A tyrosine on a loop of the target, a secreted protein, marked one side of the binding site. The rest was formed by β-strands and neighboring loops, against which lay a helical minibinder of 91 residues. All structures and binding effects described here were computed with a model, not measured.

Target sequence: MRRLMSAVGAGALLTAGLFVGAAPAQAATCTLVQSEIYNGANIIAWSQGLQGCAGDVYWEIQSGDSGGWQVAQSGTTYYDNATQSYYGDVDLPCYLRVYAKFGTQEKLTQPVRNNNCGG

Starting binder: GIEYIIEELAEAMMKLIKEKKPYTKEELRELGEEKVEELKEEMEEEGVSDKQVEGLIEVFVGAVYVNLQHPKVNEKAVEKNIKKELKKMLQ

Backbone model:
């Protein structure tokens, strides 16, 4: 029996009310968006945001190595029916991808090798 | 001057973003190079280096590419960010 804290009956009831009915309806009118990473010689860029809704998006910049993917940086950003582009001033890993989550919606970029890796 | 170069590039980029066509990175590079060629005399007059021109083209391609992947964009916010990044390349 793992964590049957999920067996917390109130949690299960709330989960049923929250995860099933609300999430699908919200996803139909509210969209988490994220671009793939543009990886240039002088710039790395991506964009992220919410369309049709407002709220806090959880995100991670993940670092890759032979052992897999690790969270290098994380945070939350508030969007109100808006997108934001991010441009290469962040200390970025050599191998990176960007993860984002809003409610049940998730986005994950394809990984890239930072052209400025090693420098 | 420099402001004219930034405004012309941003205008071209916003047109592409609003078109919402599935341009490839290679197609965007060609379009960016075309726009820079149109601005060649102004860039030479302002002393824009070849390295700075390459930076402008990369902002052109990168910003349009990432923003084309969204069904809708906040045009004012996107244009403001684009001008900021173009200006950085000219500093």
């Amino acid at each position: 029996m793992r964590r049957l804290m999920s067996a917390v009956g109130a949690g299960a009831l709330l989960t049923a009310g929250l995860f099933v009915g609300a999430a699908p309806a919200q996803a139909a009118t509210c969209t988490l968006v994220q671009s793939e990473i543009y990886n240039g010689a002088n710039i790395i860029a991506w964009s992220q945001g919410l369309q049709g809704c407002a709220g806090d998006v959880y995100w991670e910049i993940q670092s890759g190595d032979s052992g897999g993917w690790q969270v290098a940086q994380s945070g939350t950003t508030y969007y109100d029916n808006a997108t934001q582009s991010y441009y290469g001033d962040v200390d970025l890993p050599c191998y990176l991808r960007v993860y984002a989550k809003f409610g049940t919606q998730e986005k994950l970029t394809q990984p890239v090798r930072n052209n400025n890796c090693g420098g | 001057g420099i402001e004219y170069i930034i405004e012309e590039l941003a205008e071209a980029m916003m047109k592409l973003i609003k078109e919402k066509k599935p341009y490839t990175k290679e197609e965007l590079r060609e379009l960016g190079e075309e726009k820079v060629e149109e601005l060649k005399e102004e860039m030479e007059e302002e002393g824009v280096s070849d390295k700075q021109v390459e930076g402008l083209i990369e902002v052109f391609v990168g910003a349009v590419y990432v923003n084309l992947q969204h069904p809708k964009v906040n045009e004012k916010a996107v244009e403001k960010n684009i001008k900021k990044e173009l200006k950085k390349m000219l500093q």

The binder's third helix ran across the site. Binder K25, V61 and Y65 gathered around the loop tyrosine, target Y38, while binder A63 and E85 met a strand tyrosine, target Y87. Each variant was compared with the template, the best design up to that point, and every change refers to a binder position.

## Variant 1: E58F

E58F likely disfavored complex formation. In helix 3, E58 had hydrogen-bonded to the backbone of target A41, N42 and I43, and to the N42 side chain. Phenylalanine cannot stand in for a carboxylate in such bonds, which may explain why the model could no longer place the binder reliably. The template was unchanged.

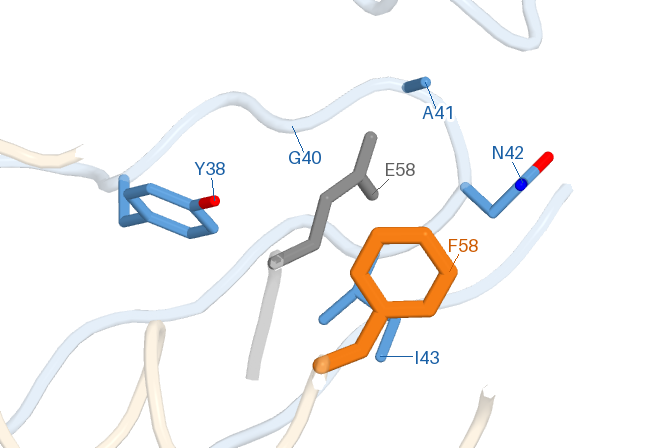
E58F beside target Y38 and G40 to I43, with the old side chain in gray, the new one in orange and target residues in blue. Dashes in these pictures mark polar contacts in a single prediction; some don't hold up in repeat predictions, and the text doesn't count them.

## Variant 2: P71V

The P71V form was predicted to grip the target about as tightly as the template. This loop proline had only grazed target V33 and Q51, and valine grazed Q51 alone. With so little contact, the exchange apparently mattered little, and proline was kept.

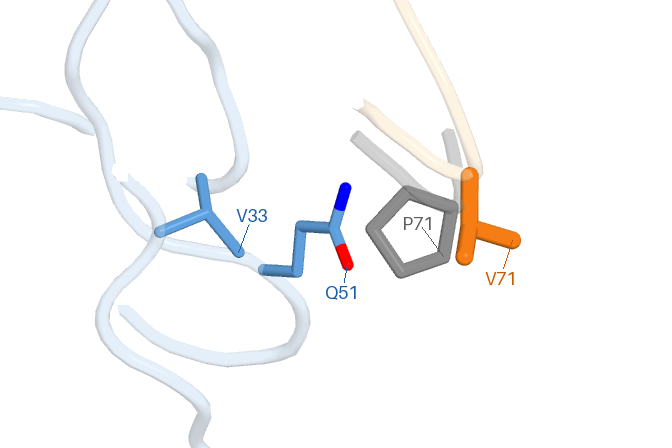
P71V with target V33 and Q51.

## Variant 3: G62A

For G62A, the model expected binding to rise. Glycine in helix 3 had scarcely reached target Y38, whereas alanine rested against it. The added methyl group probably filled a small gap, and alanine also suits a helix better than glycine. Although binder E58 lost its bond to the target I43 backbone, this variant became the template.

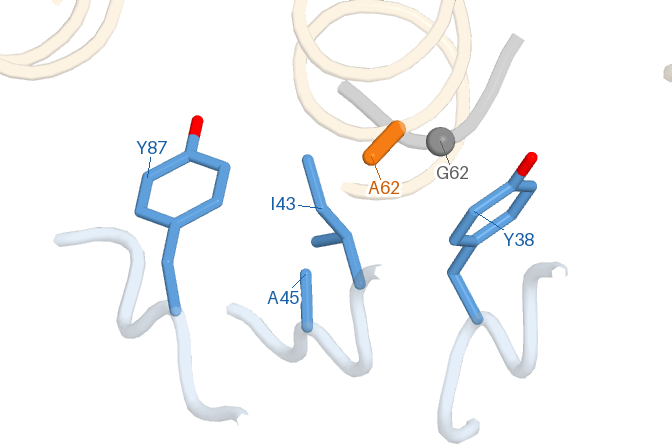
G62A among target Y38, I43, A45 and Y87.

## Variant 4: K25F

K25F likely hindered complex formation. Both side chains reached from helix 2 to target Y38, and binder V66 even gained a backbone hydrogen bond to target S47, so the contacts did not explain the decline. Lysine, which can lay its flexible chain along a ring while keeping its charge in water, was retained.

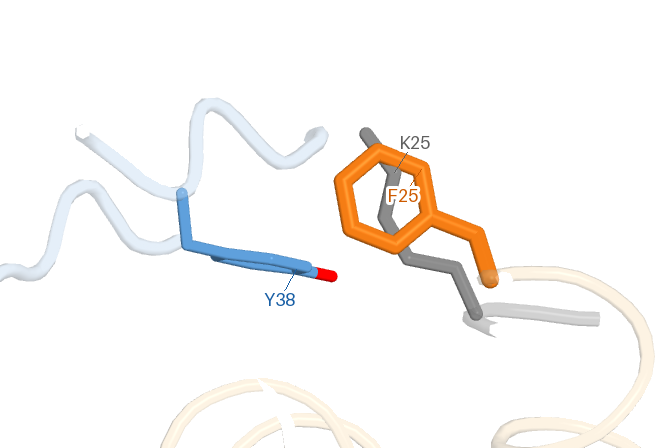
K25F next to target Y38.

## Variant 5: V59F

The V59F form was predicted to hold the target more tightly. Valine in helix 3 had just brushed target I43, but the longer phenylalanine reached target Y87, plausibly burying more nonpolar surface between the rings. Neighboring E58 also gained contact with target Y38 and a bond to the A41 backbone. F59 joined A62 in the template.

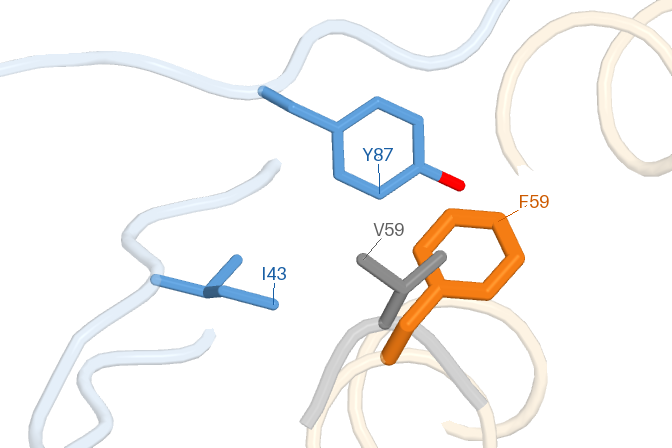
V59F with target I43 and Y87.

## Variant 6: V78E

For V78E, the model expected binding to fall. Valine in helix 4 had hardly met target T83, whereas glutamate hydrogen-bonded to target S85 and Y87. Other contacts formed nearby, although binder E58 drew away from target Y38. The new bonds may not have repaid the cost of taking a charge out of water, and the change was set aside.

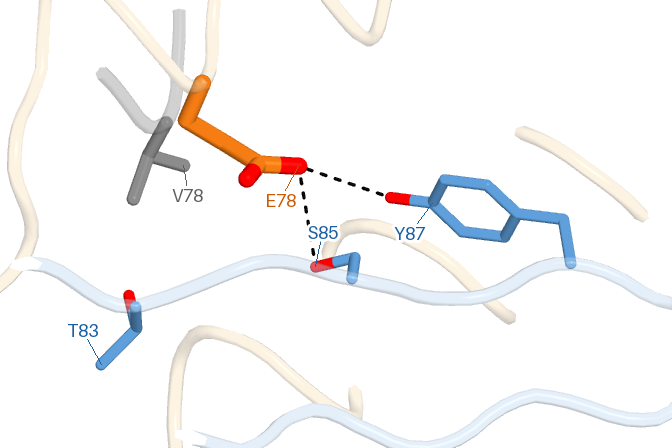
V78E facing target T83, S85 and Y87.

## Variant 7: E85Y

E85Y likely worked against complex formation. Tyrosine lay against target Y87 from helix 4, as glutamate had, while binder P71 lost a contact it had by then formed with target V33. The extra ring found no new partner, and the template kept E85.

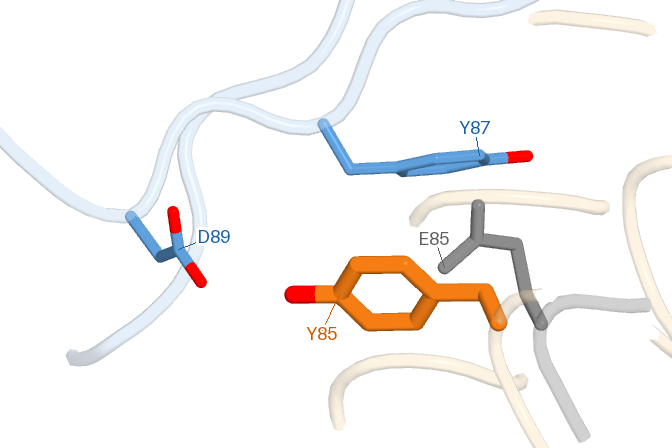
Binder change E85Y near target Y87 and D89.

## Variant 8: H70F/N74D/E85Y

The H70F/N74D/E85Y form was predicted to grip less tightly. In the binder loop, F70 still covered target V33, Q34, S35 and S47, but lacked histidine's hydrogen bond to S47 and its contact with T83. D74 lost asparagine's bond to the backbone of target N81, while Y85 stayed against target Y87. Since E85Y had been unfavorable alone, the decline could not be assigned to either loop change. None was kept.

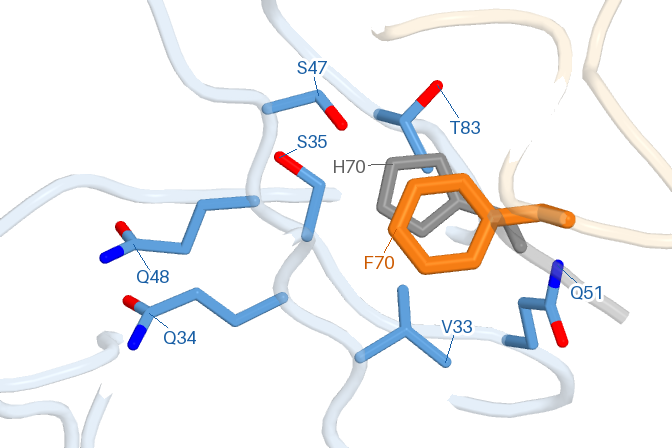
H70F with target V33, Q34, S35, S47 and T83.

## Variant 9: Q69N

For Q69N, the model expected binding to drop sharply. At the end of helix 3, glutamine had touched target S35 and hydrogen-bonded to the E36 backbone. Asparagine carries the same amide on a chain one carbon shorter, and it made no lasting contact. Binder V66 and H70 also lost some packing, suggesting that glutamine's reach helped seat this whole stretch. Q69 remained.

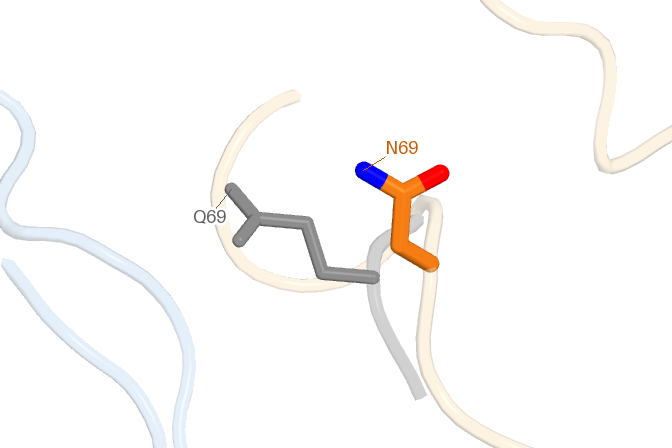
Q69N, with the old binder superimposed on the new pose and no target residue near enough to be drawn.

## Variant 10: K25L/E58K/A63L

K25L/E58K/A63L likely disfavored complex formation strongly, and no dependable binding arrangement emerged. The changes replaced the lysine beside target Y38, reversed the charge facing the target A41–I43 loop, and enlarged the alanine against target Y87. Losing the E58 bonds was a plausible cause, but the effects could not be separated. The template stood.

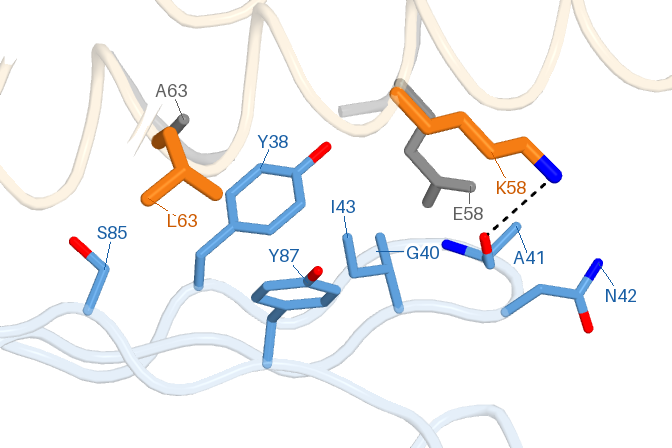
E58K and A63L with target Y38, G40 to I43, S85 and Y87.

## Variant 11: F59Y

The F59Y form was predicted to bind far less tightly. The ring still met target Y87, but binder E58 lost contact with target Y38, and binder P71 with target V33. The added hydroxyl may have been crowded or buried without a partner, though the contacts did not establish this. Phenylalanine stayed.

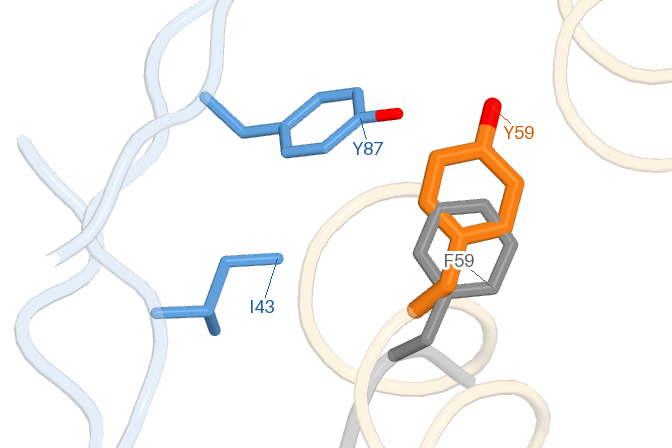
F59Y with target I43 and Y87.

## Variant 12: E58A

For E58A, the model expected a steep fall in binding. Glutamate had bonded to target A41 and N42 and also touched Y38 and I43, whereas alanine only skimmed I43. New contacts elsewhere did not compensate. With both a large and a small nonpolar replacement faring poorly, the carboxylate's hydrogen bonds appeared to be what mattered, and E58 was kept.

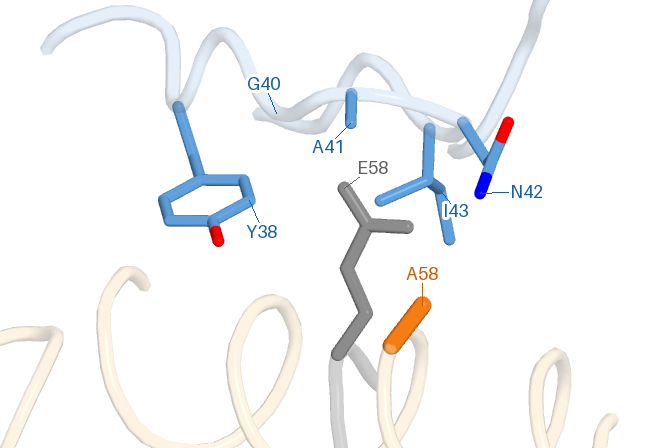
E58A beside target Y38 and G40 to I43.

## Variant 13: E85A

E85A likely impaired complex formation severely. Alanine still touched target Y87, but binder E58 and P71 parted from target Y38 and V33, respectively, while other contacts formed near target A82 and S85. The contacts did not account for so large an effect. Since tyrosine had also done worse, glutamate's charge or shape may have mattered, and it stayed.

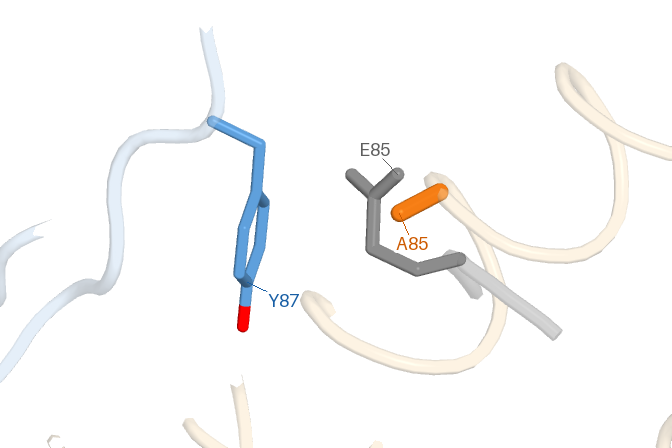
Binder change E85A against target Y87.

## Variant 14: A63P

The A63P form was predicted to hold the target much more weakly. Proline preserved the contact with target Y87, but it lacks the backbone NH needed within a helix. It probably distorted helix 3, which carried much of the interface, and binder P71 did lose contact with target V33. Alanine was retained.

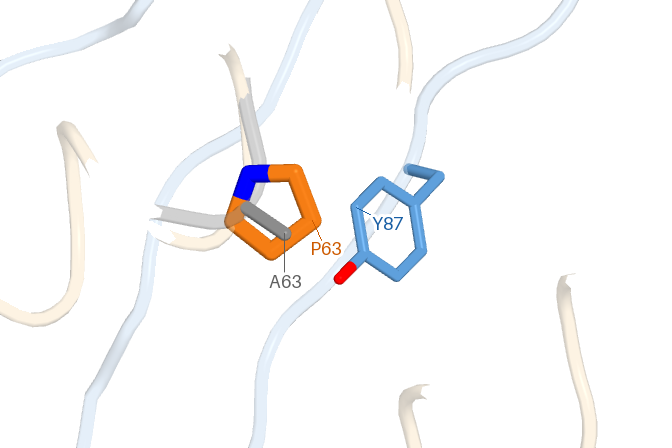
A63P against target Y87.

## Variant 15: A62G/H70F/P71D

For A62G/H70F/P71D, the model expected binding to fall substantially. Glycine gave up the packing against target Y38, F70 kept histidine's neighbors without its hydrogen bond, and D71 lost proline's contact with target V33. Binder E58 also lost its bond to the target N42 side chain. Undoing the favorable G62A probably contributed, although its share was unknown. The template was unchanged.

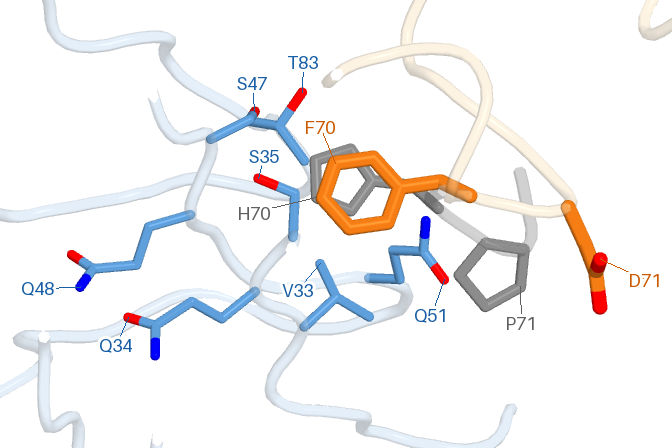
H70F and P71D with target V33, Q34, S35, S47, Q51 and T83.

## Variant 16: E58V/A62R/E85R

E58V/A62R/E85R likely disfavored complex formation greatly, leaving the model unable to position the binder with confidence. Valine removed the bonds to target A41 and N42, one arginine replaced the small alanine against target Y38, and another reversed the charge beside target Y87. Any of these could have been responsible, and none was carried forward.

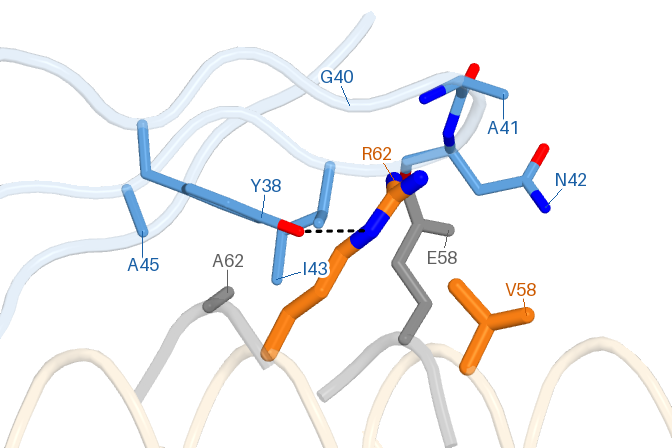
E58V and A62R with target Y38, G40 to I43 and A45.

## Variant 17: E3L/H70F/V78E

The E3L/H70F/V78E form was predicted to grip the target more tightly. Position 3, in helix 1, stayed clear of the target. F70 covered target V33, Q34, S35, S47 and T83 without histidine's hydrogen bond, while E78 bonded to the target S85 backbone and to Y87. Binder K72 formed a backbone-to-backbone bond with target T83, and binder F59 and A62 gained contact with target I43, although E58 and V66 lost some packing.

V78E had been unfavorable alone, and H70F had appeared only in unfavorable combinations. The gain may therefore have depended on the loop and helix 4 settling together, but no single change could be credited. All three entered the template.

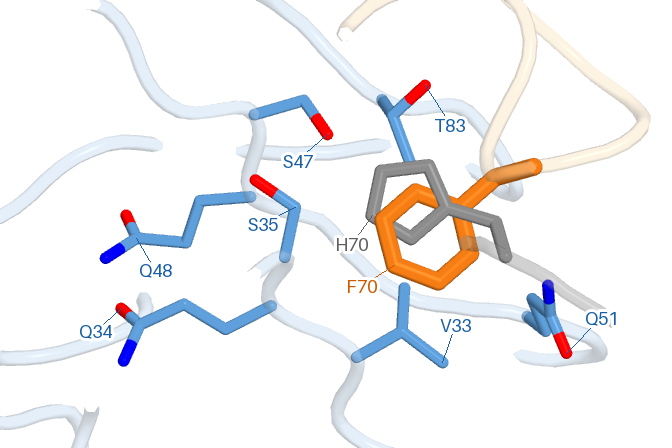
H70F among target V33, Q34, S35, S47 and T83.

## Variant 18: V66M/I82F/E85Q

For V66M/I82F/E85Q, the model expected binding to decline. M66 extended valine's packing on target A45 and W46 to S47 and Y87, but lost the backbone bond to S47. In helix 4, F82 met target Y87 more fully than isoleucine had, and Q85 kept its contact there. Meanwhile, binder K25, V61 and Y65 all left target Y38. Added bulk near Y87 may have tilted the binder away from the other tyrosine, and the changes were dropped.

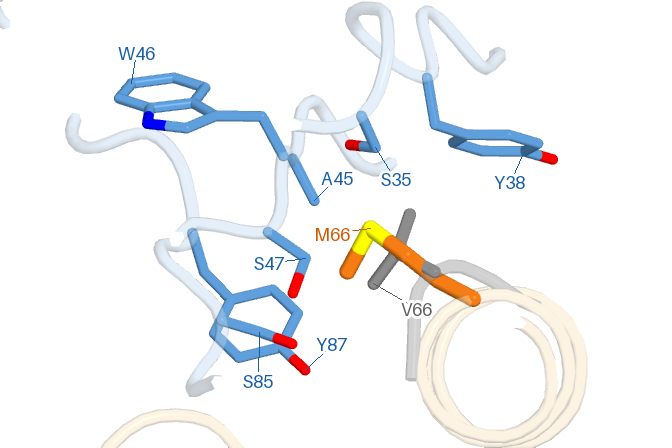
V66M with target S35, Y38, A45 to S47, S85 and Y87.

## Variant 19: F70L

F70L likely made complex formation less favorable. Leucine still touched target V33, Q34, S47 and T83 but not S35, which both histidine and phenylalanine had reached. Despite some gains elsewhere, binder K72 lost its backbone bonds to target T83, and binder A62 left target I43. A flat ring seemed to fit this surface better than a branched chain, so F70 stayed.

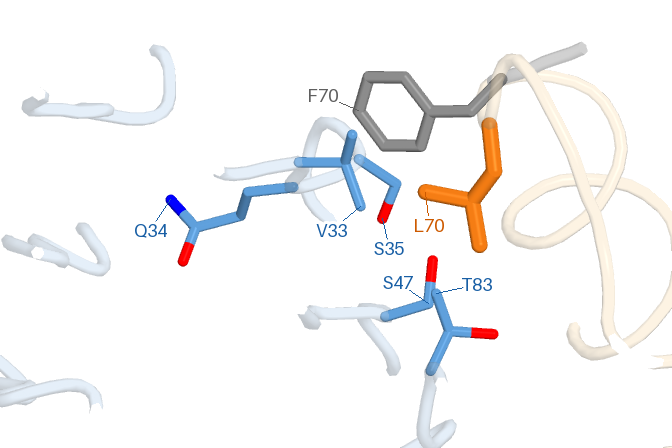
F70L with target V33, Q34, S35, S47 and T83, the old binder superimposed on the new pose.

## The final design

The best design was variant 17, carrying E3L/V59F/G62A/H70F/V78E. It was predicted to bind far better than the starting binder, and its interface was modelled with confidence.

Final binder: GILYIIEELAEAMMKLIKEKKPYTKEELRELGEEKVEELKEEMEEEGVSDKQVEGLIEFFVAAVYVNLQFPKVNEKAEEKNIKKELKKMLQ

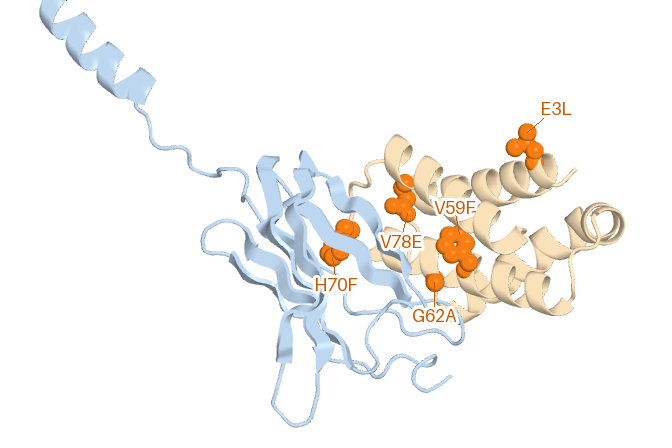
The final complex, with the target in pale blue, the binder in pale orange and side chains that differ from the start as orange spheres.

## What the target wanted

The predictions favored a binder whose intact third helix engaged both target tyrosines. Target Y38 was surrounded by binder K25, V61, Y65 and an alanine at 62, where glycine did less well. Target Y87 was best served by phenylalanine at 59, alanine at 63 and glutamate at 85. On either side, the model favored polar groups with sufficient reach: glutamate at 58 for the target loop around N42, and glutamine at 69 beside target S35. At 70 it preferred an aromatic ring to leucine over target V33 to S35, S47 and T83. Glutamate at 78, bonded to target S85 and Y87, was favorable only as part of a combination with F70 and L3.

The predictions argued against removing either glutamate at 58 or 85, shortening Q69, adding a hydroxyl to F59, or placing proline at 63. Extra aromatic rings at 25 and 85 were also disfavored, so touching a target tyrosine was not in itself a reason to enlarge a side chain.